Design review of a minibinder against PtsN

The target is the PTS IIA-like nitrogen-regulatory protein PtsN from Gammaproteobacteria.

Target sequence: MKLSEILVAERVSSGTSVTSKKKALEELSALLAKGAEALAPGDVFNSLTGREKLGSTGLGHGVAIPHGRMAGVPSSVGAFMRLKHPVDYDAHDGNPVDLVFGLLVPQAATEAHLKHLAAIAEMFSDEEFCAKLRAAPDDRALYSLLAGYTAA

Starting binder: SRKEKLEEFIKELNETKNIKESKEVLKKFMKKANKIDQLIYFLLFGFFGEMKGAYEEVRKEFQ

A model of the two together, with the target as the first chain:
Amino acid sequence: MKLSEILVAERVSSGTSVTSKKKALEELSALLAKGAEALAPGDVFNSLTGREKLGSTGLGHGVAIPHGRMAGVPSSVGAFMRLKHPVDYDAHDGNPVDLVFGLLVPQAATEAHLKHLAAIAEMFSDEEFCAKLRAAPDDRALYSLLAGYTAA
Amino acid sequence: SRKEKLEEFIKELNETKNIKESKEVLKKFMKKANKIDQLIYFLLFGFFGEMKGAYEEVRKEFQ
Repeated sequence: MKLSEILVAERVSSGTSVTSKKKALEELSALLAKGAEALAPGDVFNSLTGREKLGSTGLGHGVAIPHGRMAGVPSSVGAFMRLKHPVDYDAHDGNPVDLVFGLLVPQAATEAHLKHLAAIAEMFSDEEFCAKLRAAPDDRALYSLLAGYTAA
Repeated sequence: SRKEKLEEFIKELNETKNIKESKEVLKKFMKKANKIDQLIYFLLFGFFGEMKGAYEEVRKEFQ
């Protein structure tokens, strides 16, 4: 999967300043809502938090992949934030989170969307790649790294 | 490889007929997984369960 199919530079933020999981999800929801005109940030937030109630979307090692299904999303929409300060995210490994990749999928999500989530999770399990994301100087560099990622 | 393990996990999940069977697939993969793979399996299982409308049963697995 090419991340450029679901991500654009406008939905990438390199220095998001938030102090909590709730605020991180609110900021992420605002980014994701840019992906379709029918999306209101509050509705995106409700979808992401609804999924969080099933169990944390913290992947571990400072990474979270909040996701949700929504009406009005014709195809997958991604957004990425690097947090200025890591926040408690209730991740299963107990680590705070500073890398957040959000994913919205159509309401009628299929096995293909599950495979999309798996590919994103696999990418973020690449510690060398995460180190590059943490060292990137700005939004453009972050987007270029994400859009250009290939599995080793 | 991790890619192959994740593809096999997704395939087996999609072959299950109910959430009880899906929980057994999760247990099978978790038993032999390193820590990173375990976290990914939990993430995917949560999404899968949400897709299937099995909210309360999925929540129990994360507790």

Nothing was measured in a lab: both the structures and the call on each effect are computed predictions.

K3R+F48Y+E50D — predicted call: better than the starting design. Binder Arg3 keeps the backbone hydrogen bond to target Glu122 and adds a salt bridge. Binder Asp50, though shorter, still pairs with target Arg69, while binder Tyr48 only grazes target Leu114. The new charge pair may help, but no edit is isolated. This variant becomes the parent, the best design so far and the base for further edits.

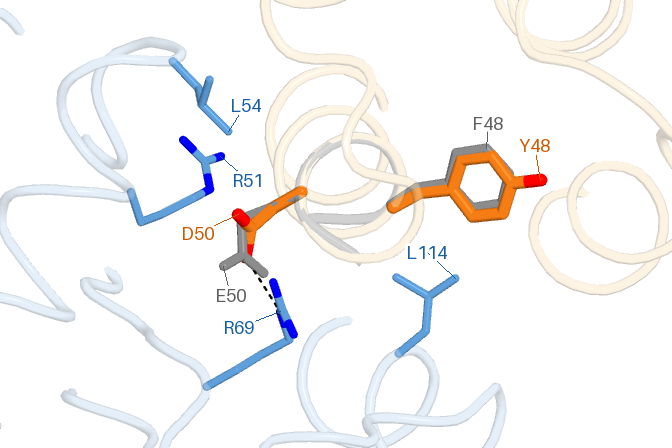
E50D and F48Y with target Leu54, Arg69 and Leu114, showing old side chains in gray, new ones in orange and target residues in blue. In every panel, a dashed line is a polar contact in that particular model; the text goes by what most predictions agree on, which may be fewer bonds.

With R2E+R3Y+N14D, the binder is predicted to bind far less readily. No reliable pose emerges. In the parent, binder Arg2 and Arg3 meet target Glu122, and binder Asn14 meets target Glu111, so removing positive charges and adding negative ones probably sets up repulsion.

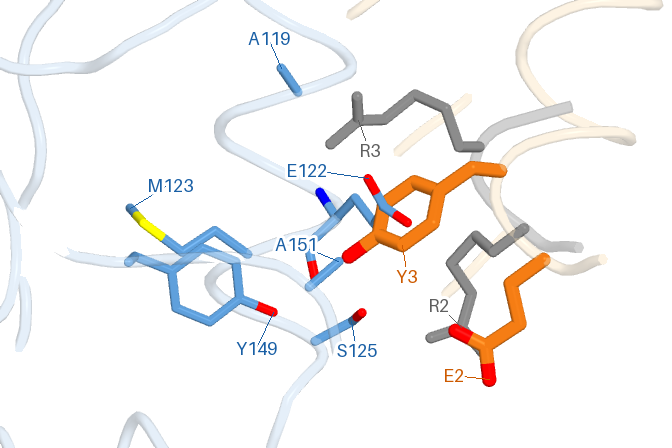
R3Y and R2E, laid onto the parent's pose, with target Glu122 and Ser125.

Taken as a whole, the I36T+L44Y+V58S variant is expected to bind far less tightly than the parent. Its placement is uncertain. Binder Ile36 and Val58 only skim the target in the parent, whereas binder Leu44, on helix 3, sits against target Leu114, Leu117 and Ala118. A bulky tyrosine may not fit there.

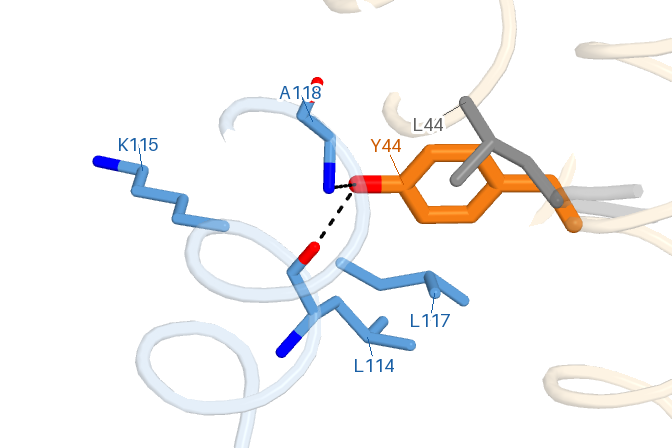
L44Y with target Leu114, Leu117 and Ala118.

N14T+K20E+L39R — predicted call: better. Binder Arg39 keeps leucine's contacts with target Leu59 and His92 and adds a hydrogen bond to the backbone of target Gly58. Arginine plausibly suits this loop because its stem can pack while its tip donates hydrogen bonds, though its contribution is not isolated. Binder Thr14 bonds to target Glu111 as asparagine did, and binder residue 20 stays off the interface. All three edits pass into the new parent.

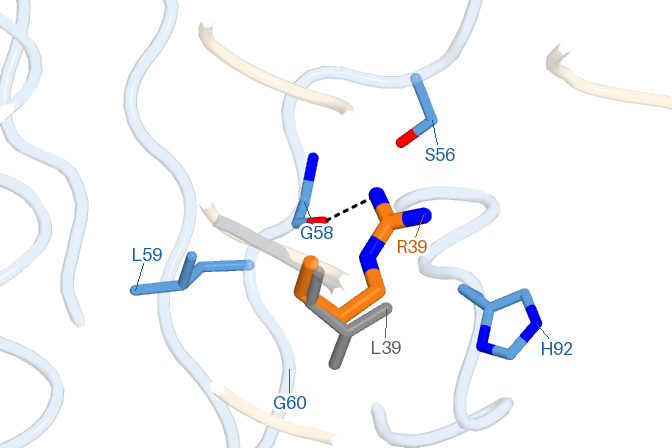
L39R with target Gly58, Leu59 and His92.

Given L43Q+G46W+V58M, the binder is modelled to bind less readily. Binder Gln43 gains hydrogen bonds to target Arg51 and Ser56 but gives up leucine's packing against target His67 and Leu117, perhaps a poor trade in a largely nonpolar site. Binder Trp46 reaches target Leu54, and binder Met58 makes no lasting contact. The parent stays.

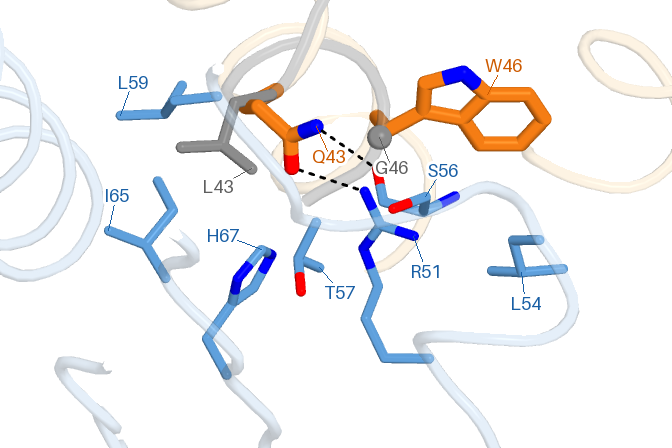
L43Q and G46W with target Arg51, Leu54, Ser56 and His67.

The I36L+Q38R+D50E variant is expected to bind less tightly than the parent. Binder Glu50 loses the salt bridge to target Arg69, and binder Arg39 loses its bond to target Gly58. Binder Leu36 adds contact with target Leu59, while binder Arg38 makes none. Glutamate formed that salt bridge in the starting design, so its length alone is an unlikely explanation.

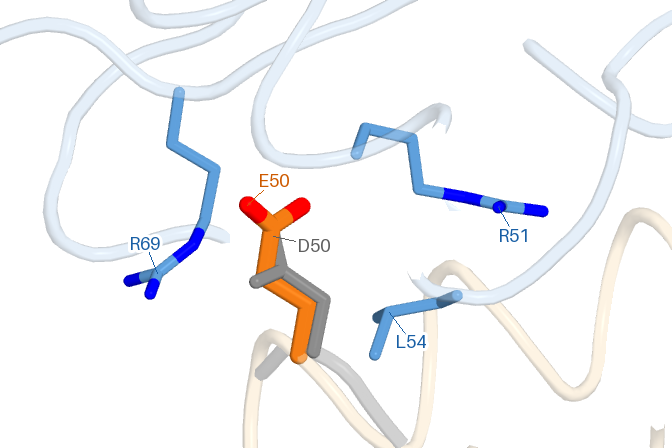
D50E with target Arg51, Leu54 and Arg69.

K27R+F47L+V58A — predicted call: about the same, so the parent stays. Binder Leu47 retains target His67, Arg69, Leu114 and Leu117 but no longer reaches Val105, Ala109 or His113. Binder Leu43 also loses packing, and the other two edited residues make no steady contact. A smaller hydrophobic side chain appears adequate at 47, though the contacts do not explain why the losses cost so little.

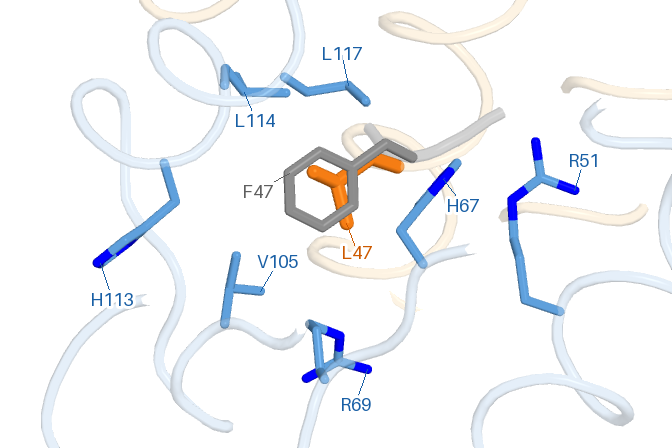
F47L with target His67, Val105, His113, Leu114 and Leu117.

With M51W+Y55A+R59F, the binder is predicted to bind far less readily. Binder Trp51 loses methionine's hold on target Ala109, Thr110 and Leu114. On binder helix 4, Ala55 and Phe59 both let go of target Leu54, and Phe59 also leaves target Lys53. Losing two patches at once probably accounts for the drop.

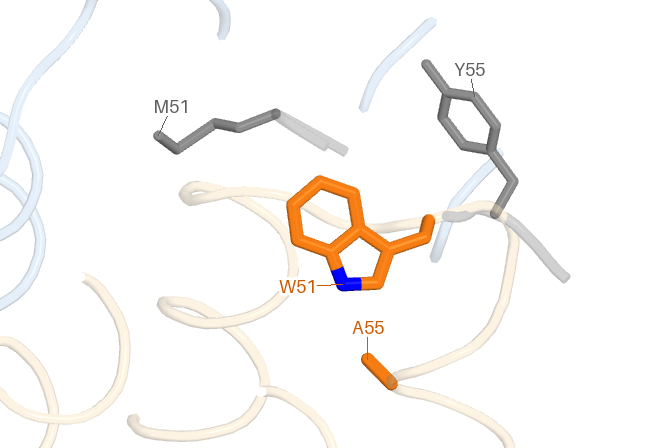
M51W and Y55A, with the parent laid onto the new pose and no target residue near enough to draw.

Taken together, I10R+L44G+F62G is expected to leave binding far weaker than the parent's. There is no dependable pose. In the parent, binder Ile10 and Leu44 both cover target Leu114, and binder Phe62 rests on target Gly55. The glycines remove packing surface and may loosen their helices, while binder Arg10 could bring a like charge close to target Lys115.

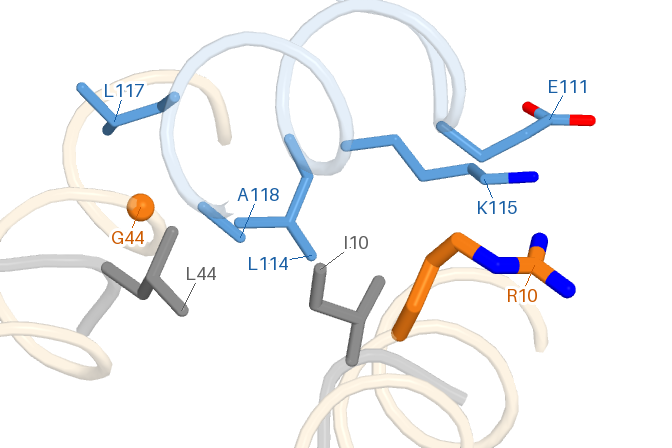
I10R and L44G with target Glu111, Leu114, Lys115 and Leu117.

R39Y+G46S+E61K — predicted call: worse. Binder Tyr39 still lies against target Leu59 and His92 but lacks arginine's bond to target Gly58. Binder Ser46 and Lys61 add no firm contact, and binder Leu6, Leu43 and Phe47 each shed some packing. The missing hydrogen bond is one plausible cause.

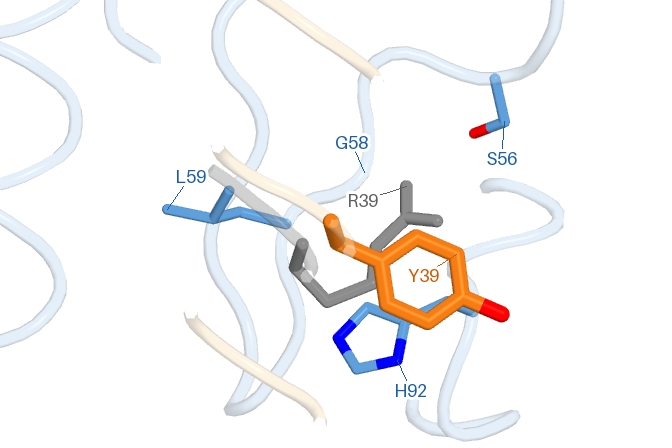
R39Y with target Gly58, Leu59 and His92.

Carrying I36L+L43K+R59P, the binder is modelled to bind far less readily. Binder Lys43 bonds to the target backbone at Ser56 and Gly58 but leaves His67 and Leu117. Binder Pro59 loses target Lys53 and Leu54, while binder Leu36 keeps target Ser125. Partly burying a charge and putting proline in a helix could both be costly.

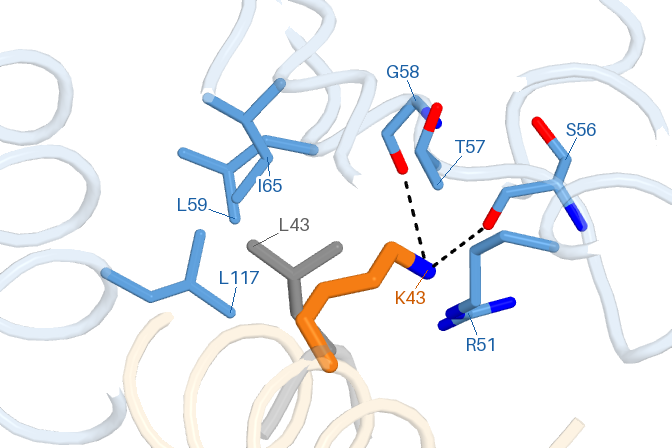
L43K with target Ser56, Gly58, Ile65 and Leu117.

The L6Y+T14N+L43I variant is expected to bind less tightly than the parent. Binder Ile43 shifts from target His67 and Leu117 toward Leu59 and His92. Binder Tyr6 spreads onto target Glu122 as binder Arg2 loses that contact, which suggests crowding. Binder Asn14 still bonds to target Glu111, but the bond from binder Arg39 to target Gly58 disappears. No single edit can be blamed.

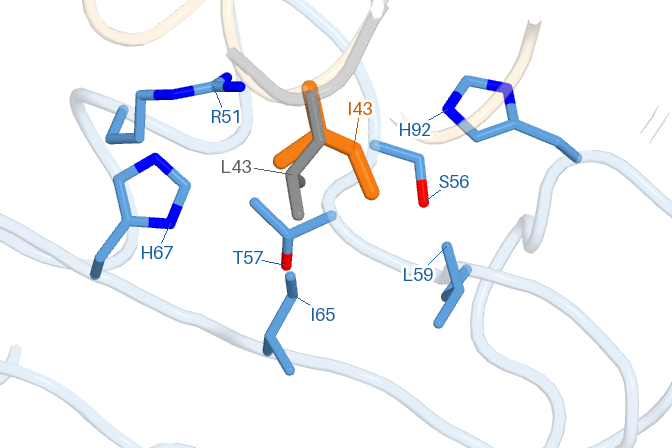
L43I with target Thr57, Leu59, Ile65, His67 and His92.

L43H+F47E+D50L — predicted call: far worse. Binder His43 exchanges all of leucine's contacts for target Leu59. Binder Glu47 forms a salt bridge with target Arg51 but abandons much of the ring's packing, including target Val105 and Leu114. Binder Leu50 cannot pair with target Arg69. The polarity of all three sites now seems mismatched to the target.

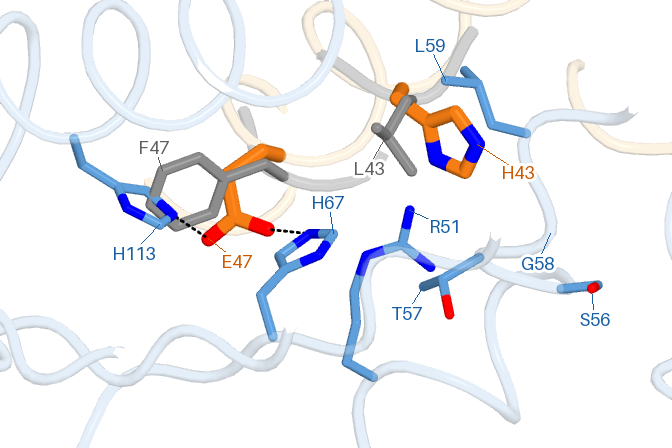
F47E and L43H with target Arg51, Leu59 and His67.

With R39H+I40F+Y55V, the binder is predicted to bind less readily. Binder Phe40 extends beyond target Ala121 to Leu59, Glu122 and Ser125, and binder His39 bonds to the backbone of target Leu59 instead of Gly58. Binder Val55 keeps target Leu54. Binder Arg2, Leu43 and Asp50 each lose some packing, so the larger ring may gain its contacts at the expense of others.

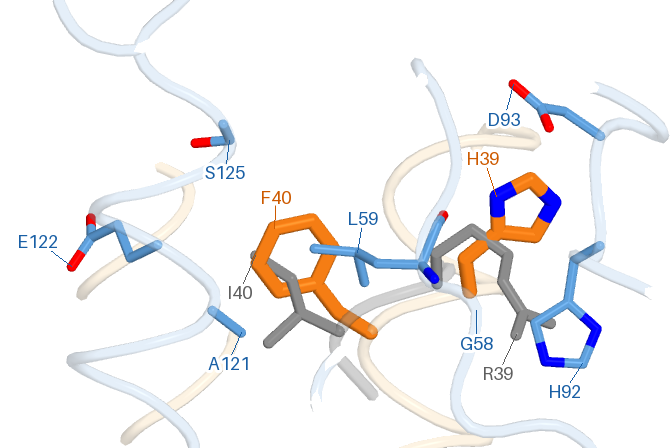
I40F and R39H with target Leu59, His92, Ala121 and Glu122.

As a set, R3K+I36G+F47Y is expected to make binding far weaker than the parent's. Binder Lys3 lacks the salt bridge to target Glu122, and binder Gly36 loses target Ser125. Binder Tyr47 keeps most of phenylalanine's contacts, yet binder Tyr48 and Met51 come off target Leu114. An awkwardly buried hydroxyl, a more flexible helix and the lost charge pair could all contribute.

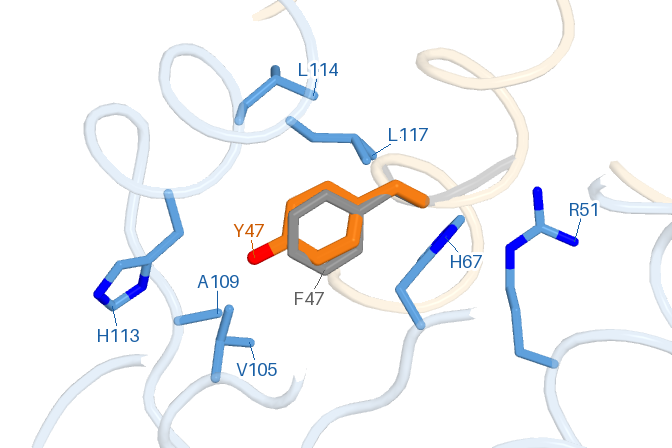
F47Y with target His67, Val105, His113 and Leu114.

R2K+L43I+Y55N — predicted call: no real difference, and the edits are not kept. Binder Lys2 preserves the contacts with target Glu122 and Ser125, and binder Asn55 still meets target Leu54. Binder Ile43 again leaves target His67 and Leu117, settling against Thr57, Leu59 and Ile65. Isoleucine thus appears tolerable, and its earlier setback may reflect the accompanying edits.

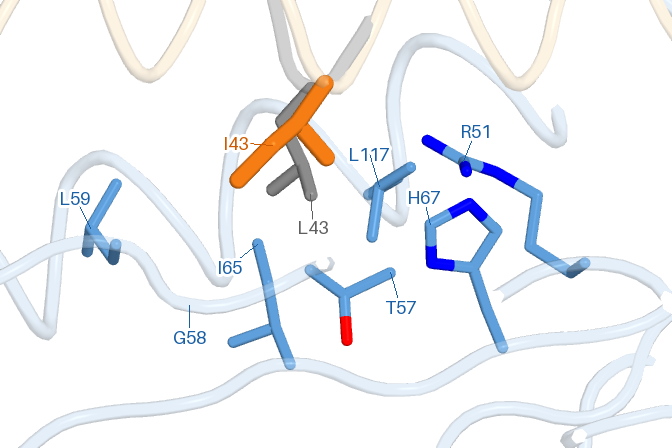
L43I with target Arg51, Thr57, Leu59 and Ile65.

Given L6I+L44K+F47I, the binder is modelled to bind far less readily. It cannot be placed with confidence. Binder Lys44 would put a charge where leucine meets target Leu114, Leu117 and Ala118, the likeliest problem. The branched isoleucines at binder positions 6 and 47 may also disturb packing on that same target helix.

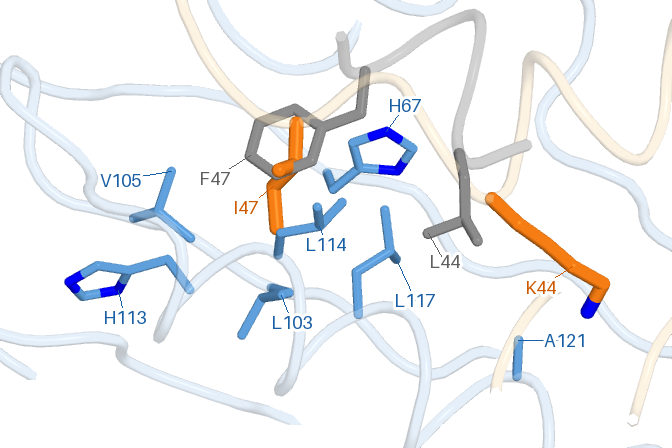
F47I and L44K with target His67, Val105, Leu114 and Leu117.

The best design overall is K3R+N14T+K20E+L39R+F48Y+E50D, which has a confidently modelled interface and is predicted to improve on the start.

Final sequence: SRREKLEEFIKELTETKNIEESKEVLKKFMKKANKIDQRIYFLLFGFYGDMKGAYEEVRKEFQ

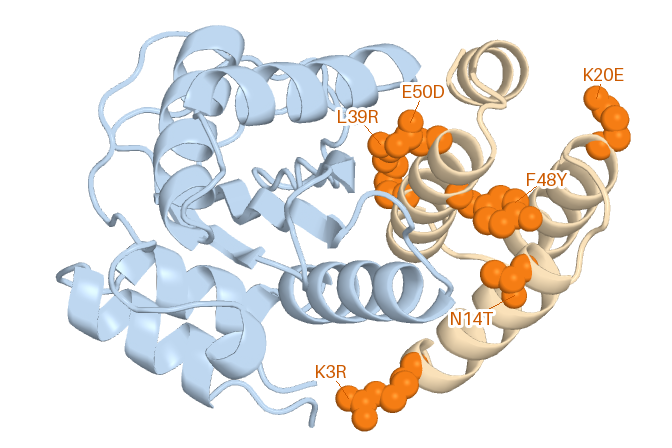
The whole final complex, with the target pale blue, the binder pale orange and side chains that differ from the start as orange spheres.

The predictions favor a hydrophobic center on binder helix 3, although edits always come in groups and each preference is an inference. Binder position 43 suits leucine, or possibly isoleucine, against target Thr57 and Ile65. Position 44 suits leucine against target Leu114, Leu117 and Ala118, and position 47 takes phenylalanine or leucine between target His67 and Leu114. Binder Ile10 and Met51 extend this patch.

Around that center, the predictions favor arginine or lysine at binder position 2 and arginine at 3 facing target Glu122, binder Arg39 bonding to target Gly58, and binder Asp50 pairing with target Arg69. They also favor a small neutral polar residue at binder position 14 beside target Glu111, and side chains at 55 and 59 that reach target Leu54. They disfavor polar or charged residues at binder positions 43, 44 and 47, acids facing the target's glutamates, and glycine or proline in place of helical contact residues. Extra bulk or new hydrogen bonds bring no predicted gain in the variants where they replace central packing.